A nanobody against a Bacteroidota luciferase domain-containing protein

The starting design was a 118-residue nanobody that sat against a largely helical face of its target, a luciferase domain-containing protein from Bacteroidota. All structures and binding effects here were computed, and however plausible they look, none was measured.

Target sequence: MKLEITNEIENIILQWKETSATDGDFGLREFLFRGKEIGHIHSNGELDISFGNKLTKMLLSQNLVQQHLYVPETSITYKVSSEEQIPFAISLLRFSYILVLKKFCENDKQSITIFETELIKLPKSLSSIYLNIK

Starting nanobody: EVQLVESGGGLVQPGGSLRLSCTASGMTSDDFFMGWYRQAPGNQRELAATIYNEVFAIYADSVKGRFTISRDKNTVYLQMNSLKPEDTAVYYCHLLLKSSSGKVYRYWGQGTQVTVSS

In silico complex, binder last:
């Protein structure tokens, strides 16, 4: 996995409101929104995201992501092997970001505006999943 | 070019009702949120209601249960019931449009005054 792919993903994610990135063990890169992890990428290019049981099942039915090796019922893995895969990796992270953001919309009126904006940026394959759980 | 044509608004007594409408034209895609933001004097502009497609609506907590947003193609309607003095504001039609290239554009109407006063 090229460090350039991880850095490109990080550069894009850090443009989002109130996000941060931290380094973990063994080249792990964590992405956070308001201190909550929205995903992490391993040095081998595996992007892991916890979506919980229902959303993980729905995402896997798209055949676009893999089950997480260790937490298969609540997490997905997406292997980023080339730069052409970066847009979908970003879309998965955006989906996770939106789910955390939704929790703030009741108590923060600006979060509702951000939520609307971020939701429309999702590809329809992911936004349709979100719309089906509501 | 994108154009938003608003109608509705006006003066109403507390407990009354108003219906706003907004029609959008000139969009390059059908992938958009459309609805209303409102701004009272001295306050920041805030979302009142918006709808994606004809089925997915988002409401501010302050209007839930009283306002209903609906969409028929490129026209959205905001039915405002049980109006309160705190609903007094300029209501701006808002369009959040995703182009075919994935770029997101934001458009505003000129605004319409809603005044709730005895």
């Amino acid at each position: 996995m090229k460090l350039e792919i991880t850095n490109e993903i990080e550069n894009i994610i850090l443009q989002w409101k109130e996000t941060s990135a931290t380094d973990g063990d063994f080249g792990l890169r964590e992405f956070l929104f308001r201190g909550k992890e929205i995903g992490h990428i391993h040095s081998n290019g595996e992007l892991d995201i916890s979506f919980g049981n229902k959303l993980t099942k729905m995402l896997l039915s798209q055949n676009l992501v893999q089950q997480h090796l260790y937490v298969p019922e609540t997490s997905i893995t997406y292997k980023v092997s080339s730069e052409e895969q970066i847009p979908f990796a970003i879309s998965l992270l955006r989906f996770s970001y939106i789910l955390v953001l939704k929790k703030f919309c009741e108590n923060d009126k600006q979060s509702i505006t951000i939520f609307e904006t971020e939701l429309i940026k999702l590809p329809k394959s992911l936004s349709s999943i979100y719309l089906n759980i509501k | 070019e994108v154009q938003l044509v608003e109608s509705g608004g006006g003066l109403v007594q507390p407990g009354g009702s108003l219906r706003l409408s907004c029609t959008a034209s000139g969009m390059t895609s059908d992938d958009f949120f459309m609805g209303w933001y409102r701004q009272a004097p001295g306050n920041q502009r805030e979302l009142a209601a918006t709808i994606y497609n004809e089925v997915f609506a988002i409401y501010a907590d302050s209007v839930k249960g009283r306002f209903t947003i609906s969409r028929d193609k490129n026209t959205v309607y905001l039915q405002m019931n049980s109006l309160k003095p705190e609903d007094t504001a300029v209501y701006y039609c808002h369009l959040l449009l995703k182009s075919s290239s994935g770029k997101v554009y934001r458009y505003w109407g000129q605004g319409t005054q809603v005044t709730v006063s005895s």

Residues are numbered sequentially along each chain, without an antibody numbering scheme. The nanobody's F33, in CDR1, lay against target E116, L119 and I120. In CDR2, Y52 and F56 met target L131, and I58 met target F115. In CDR3, L96, K98 and V104 gathered around target I120, while R106 hydrogen-bonded to target T117. Framework residues also took part, including Y37, which hydrogen-bonded to target E116.

Every substitution was in the nanobody. Each mutant was built on and compared with the template, meaning the best design so far.

D31E+F56I reduced predicted binding sharply. In CDR1, E31 settled against target K124, which D31 had only brushed. I56 stayed on target Y130 and L131 but lost the phenylalanine's contact with L119. The shorter, branched side chain may have fitted poorly, though either substitution could have been responsible.

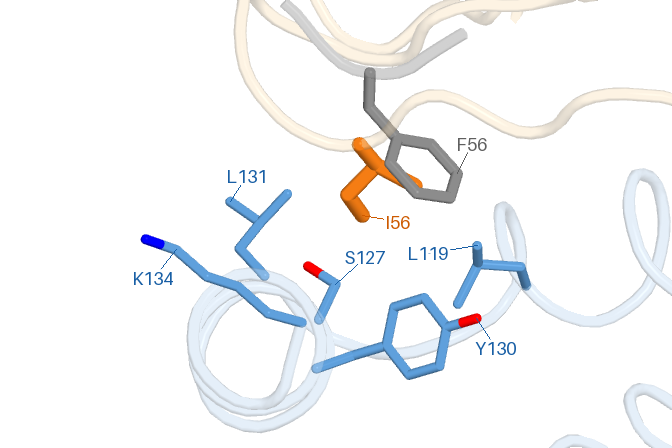
F56I near target L119, Y130 and L131, with the old side chain in gray, the new one in orange and target residues in blue. Only one of the repeated predictions is pictured each time, with dashes for its possible hydrogen bonds; the discussion ignores those that don't recur across predictions.

With L96R+L97H, predicted binding fell steeply, and the complex could not be modelled reliably. Of these CDR3 neighbours, L96 had rested on target E116 and I120, while L97 hardly reached the target. Replacing both leucines with polar residues may have disturbed the loop.

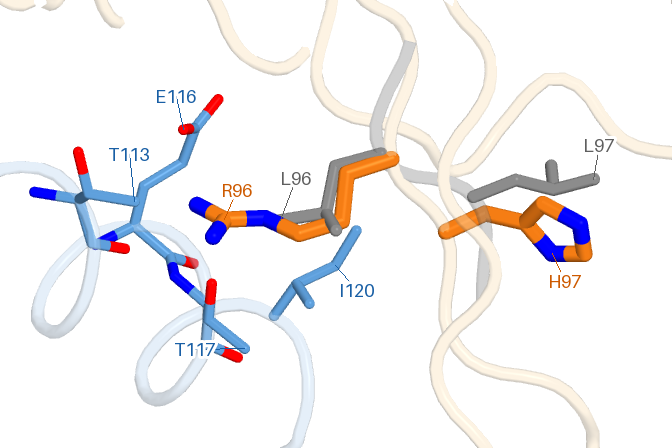
L96R+L97H laid onto the template's pose, near target E116, T117 and I120.

Predicted binding was greatly reduced by F32N+F33Y+R106N, which left the nanobody's placement uncertain. F32 had been peripheral, but F33 had lain on target L119 and I120, where an added hydroxyl might be hard to accommodate. Asparagine may also have been too short to keep R106's hydrogen bond to target T117.

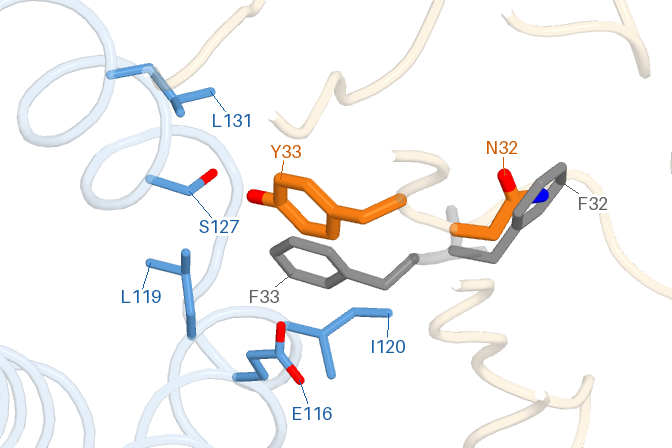
F33Y and F32N beside target E116, L119 and I120.

F33Y+F56Q brought a large drop in predicted binding, with no dependable model of the complex. Both phenylalanines had touched target L119, and F56 had also covered Y130 and L131. Making both more polar at once plausibly weakened this hydrophobic patch.

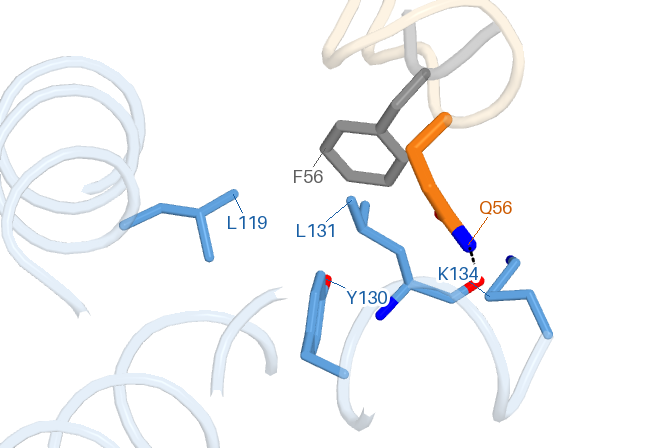
F56Q beside target L119, Y130 and L131.

For F33L+R106K, predicted binding was much reduced and no clear binding arrangement emerged. Both substitutions preserved the general chemistry, but leucine lacks the flat ring that had covered target L119 and I120, and lysine lacks the guanidinium group of the arginine that had bonded to T117. Either difference might have mattered.

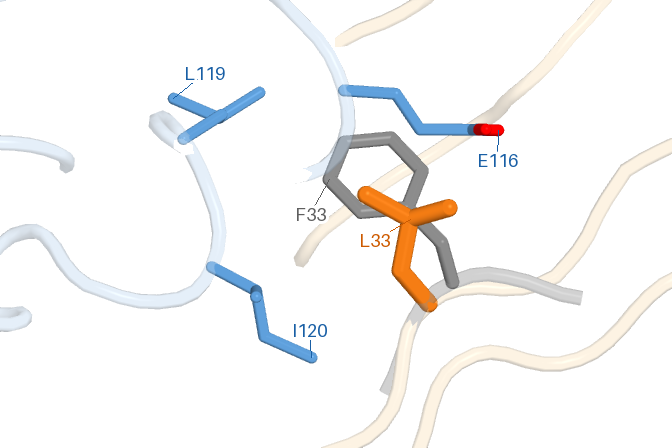
F33L near target E116, L119 and I120.

F56L+K98A improved predicted binding and became the template. L56 kept target L131 and traded L119 and Y130 for F115. A98 gave up the lysine's hydrogen bonds to the backbone of target I120 and L122, and nestled against I120 and K121. Elsewhere, the nanobody's D30 formed a salt bridge with target K124 and its Y52 reached L119. Removing a positive charge near target K121 and K124 may have helped, although neither substitution was tested alone.

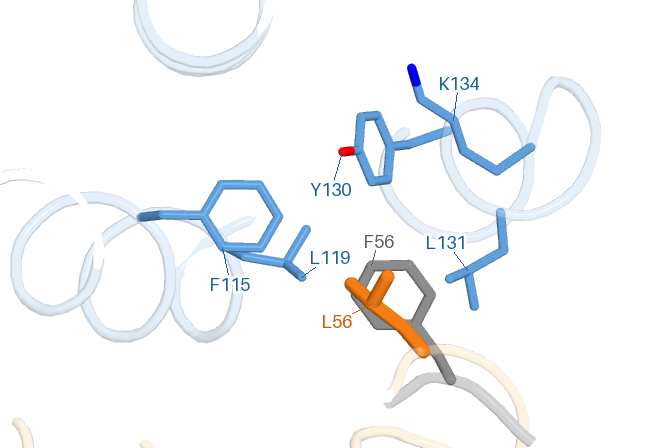
F56L among target F115, L119, Y130 and L131.

I58L+A98L left predicted binding essentially unchanged, and the template was kept. L58 touched target I112 as well as F115, while L98 met the same I120 and K121 as the alanine had. Both sites seemed to tolerate leucine, with no net benefit from the extra contact.

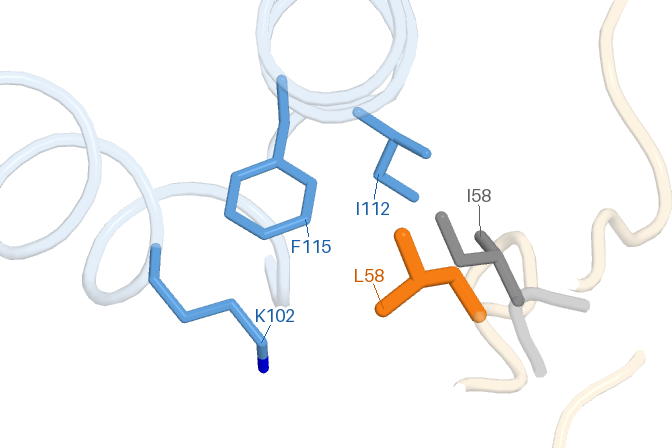
I58L beside target K102, I112 and F115.

Predicted binding dropped heavily with F33H+R106K, and the model gave no trustworthy placement. In this template, F33 lay on target E116 and L119, and R106 formed a salt bridge with E116. Histidine retained a ring, but a smaller, more polar one that may have suited the leucine less well. R106K again accompanied the change, so their effects could not be separated.

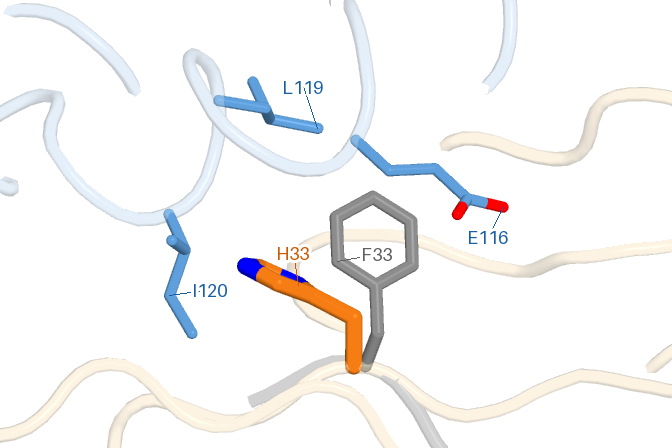
F33H near target E116, L119 and I120.

N53G+L56E+L96Y improved predicted binding, and all three substitutions passed into the template. E56 left target L131 but stayed on F115, formed a salt bridge with K102 and hydrogen-bonded to Y130. Where L96 had touched only target E116, Y96 spread across E116, T117 and I120 and hydrogen-bonded to T117. G53, like the asparagine, only grazed target L131, and the nanobody's D31 gained a salt bridge with target K124. Both E56 and Y96 combined packing with polar partners, which probably explains the gain, though their shares are unknown.

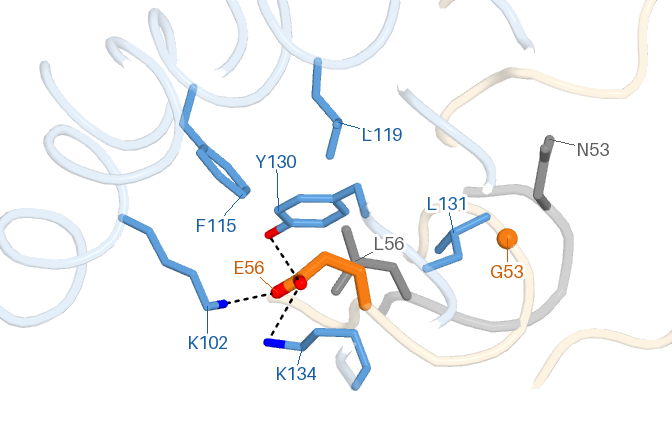
L56E and N53G, with target K102, F115, Y130 and L131.

G53D+I58V+G102P caused a large reduction in predicted binding and left the complex unresolved. I58 had rested on target I112 and F115, which valine would reach less easily. The two glycines had scarcely met the target, but replacing them, especially with proline, could have restricted the shapes of CDR2 and CDR3.

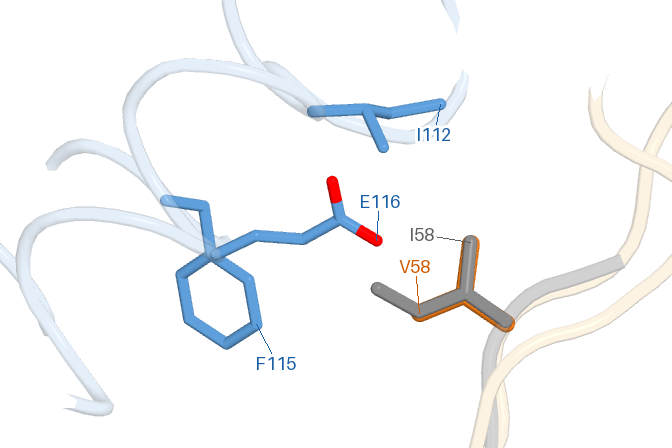
I58V laid onto the template's pose, near target I112, F115 and E116.

Y52F+L97F reduced predicted binding. F52 retained the tyrosine's contacts with target L119, I120 and L131 and added S127, while the nanobody's V104 came against target I120. F97 remained at the margin, as the leucine had been. These contacts did not explain the decline.

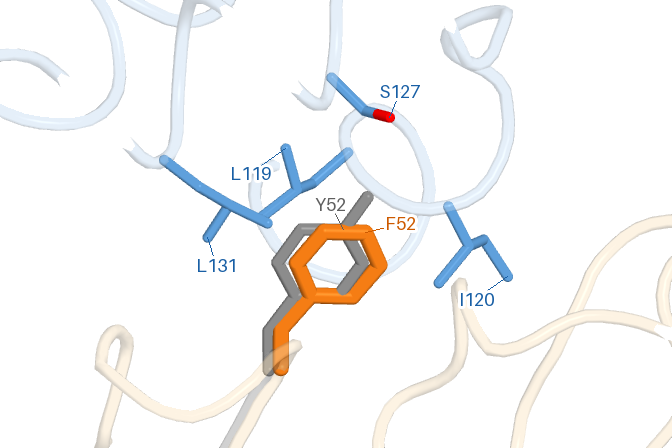
Y52F among target L119, I120, S127 and L131.

With F33T+Y52V, predicted binding was severely reduced, and no convincing complex was obtained. Both original rings had lain on target L119 and I120, with Y52 extending to L131. Two small, branched side chains probably left much of that hydrophobic surface uncovered.

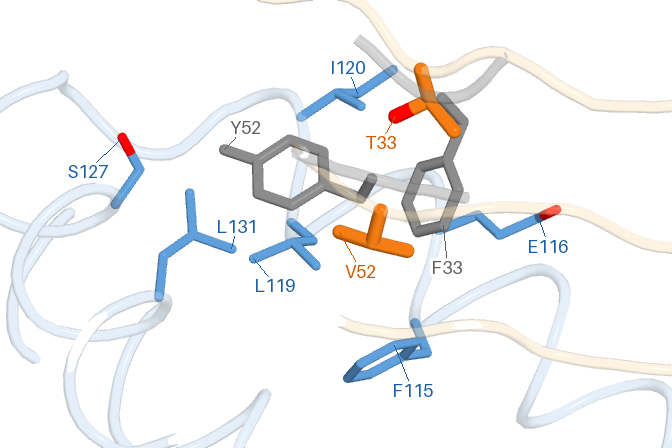
Y52V and F33T laid onto the template's pose, near target L119, I120 and L131.

Predicted binding was reduced by F32Y+Y96R. Residue 32 stayed peripheral. R96 formed a salt bridge with target E116, still touched I120 and still hydrogen-bonded to T117, but no longer lay against that threonine. The charge pair may not have repaid the loss of the ring's broad surface, although F32Y could also have contributed.

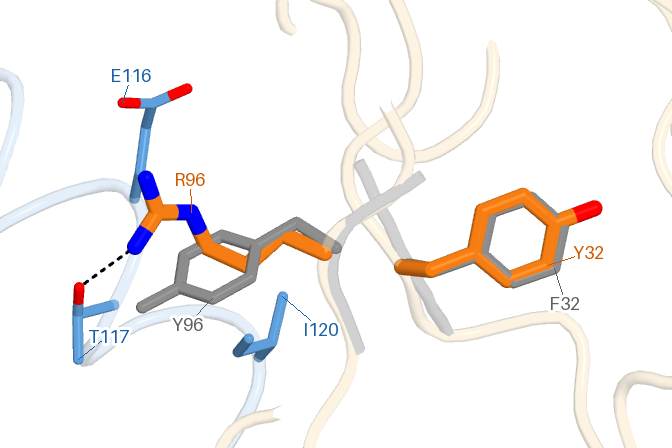
Y96R and F32Y beside target E116, T117 and I120.

Y52F+K103T improved predicted binding and became the template. As before, F52 added target S127 to its contacts with L119, I120 and L131, and the nanobody's V104 reached target I120. Residue 103, in CDR3, had no lasting contact as either lysine or threonine. Since Y52F had fared worse alongside L97F, the accompanying substitution evidently mattered. L97F may have strained the loop, or K103T may have eased repulsion from the target's lysines.

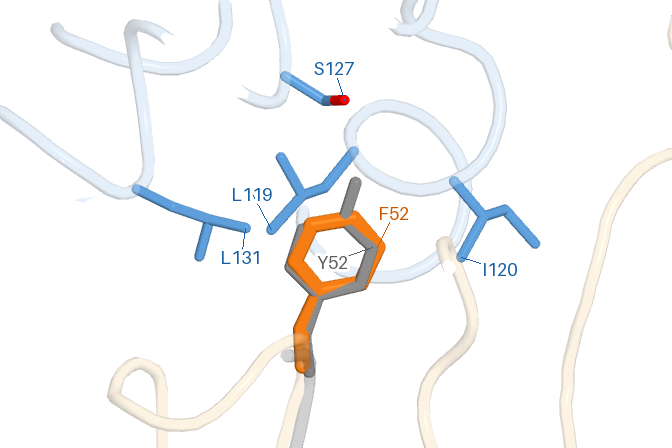
Y52F with target L119, I120, S127 and L131.

E56M+Y96G+A98G reduced predicted binding substantially, and the nanobody shifted on the target. M56 still touched target K102, F115 and Y130, but without the glutamate's salt bridge or hydrogen bond. G96 lost the tyrosine's hold on target E116, T117 and I120, and G98 only skimmed I120. Lost polar bonds, lost packing and a floppier CDR3 could all have contributed.

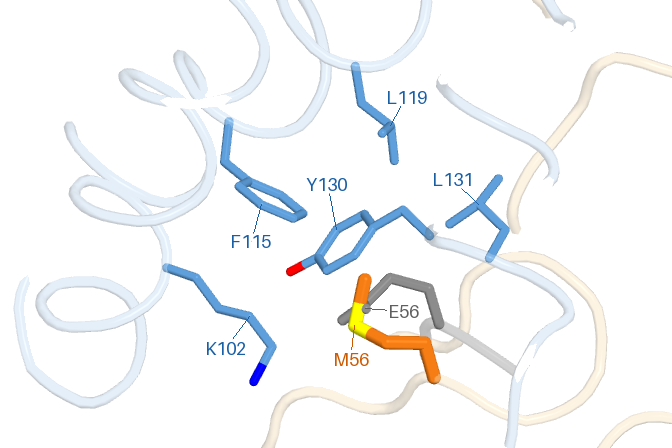
E56M beside target K102, F115 and Y130.

Predicted binding fell a long way with D31T+F33V+T50H, whose placement could not be established. D31 had formed a salt bridge with target K124 and a hydrogen bond to S127, and threonine could not supply the charge. Valine was probably too small to span target F115, E116, L119 and I120 as F33 had. Histidine also added bulk in CDR2, where T50 had lightly touched target E116.

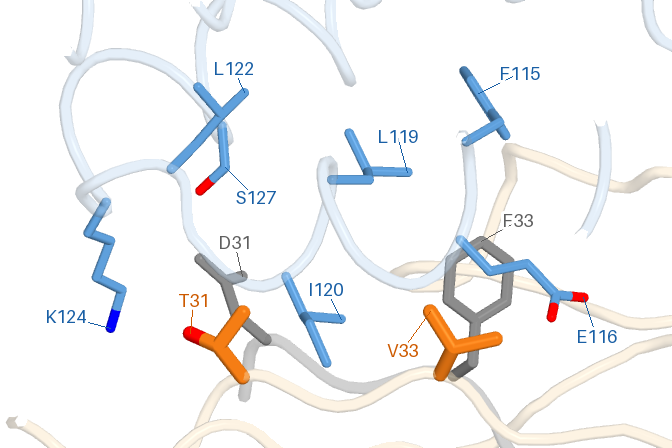
F33V and D31T near target F115, L119, I120, K124 and S127.

D30E+T50V+V55L greatly reduced predicted binding and produced no reliable arrangement. D30 and T50 had only brushed target K124 and E116, respectively, while V55 in CDR2 had rested on L131. Leucine might have crowded that spot, or valine might have been a poor neighbour for the target's glutamate, but the earlier contacts offered no clear explanation.

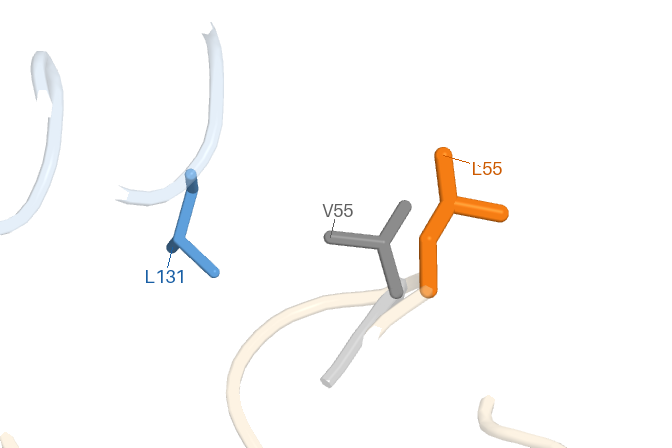
V55L laid onto the template's pose, beside target L131.

The best design was the Y52F+K103T mutant, which carried Y52F+N53G+F56E+L96Y+K98A+K103T relative to the start. Its predicted binding was greatly improved over the starting nanobody's, and its interface was modelled with confidence.

Final nanobody: EVQLVESGGGLVQPGGSLRLSCTASGMTSDDFFMGWYRQAPGNQRELAATIFGEVEAIYADSVKGRFTISRDKNTVYLQMNSLKPEDTAVYYCHLYLASSSGTVYRYWGQGTQVTVSS

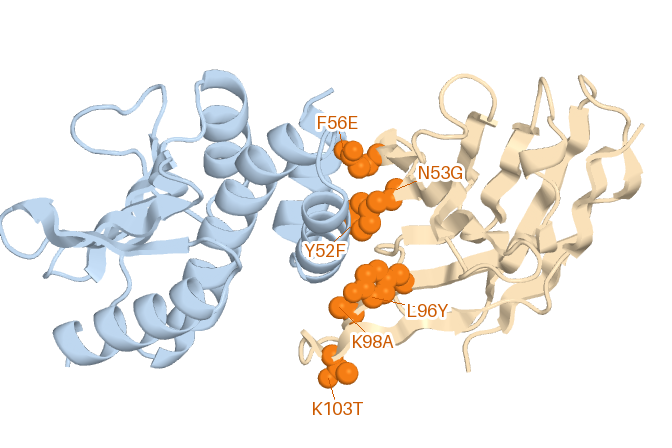
The whole final complex, with the target in pale blue, the nanobody in pale orange and side chains that differ from the start as orange spheres.

For this target, the predictions favored a hydrophobic centre with polar partners around it. The nanobody's F33 and F52 covered target L119 and I120, with I58 on I112 and F115, V55 on L131, and A98 and V104 on I120. Position 33 appeared to want phenylalanine, since every mutant replacing it fared far worse, although each carried other substitutions too. Position 52 did well with either aromatic residue tried, and positions 58 and 98 tolerated leucine.

Around that centre, the models favored acidic side chains facing the target's lysines, with D31 at K124 and E56 at K102. Position 96 was best served by tyrosine, which could both lie on the target helix and hydrogen-bond to its T117. The predictions argued against shrinking the central rings, putting arginine or glycine at 96, and giving up the acidic pairings. Mutants that replaced the nanobody's T50, L97 or R106 also did poorly, so those residues are safer left in place, bearing in mind that all these preferences were inferred from substitutions made in combination.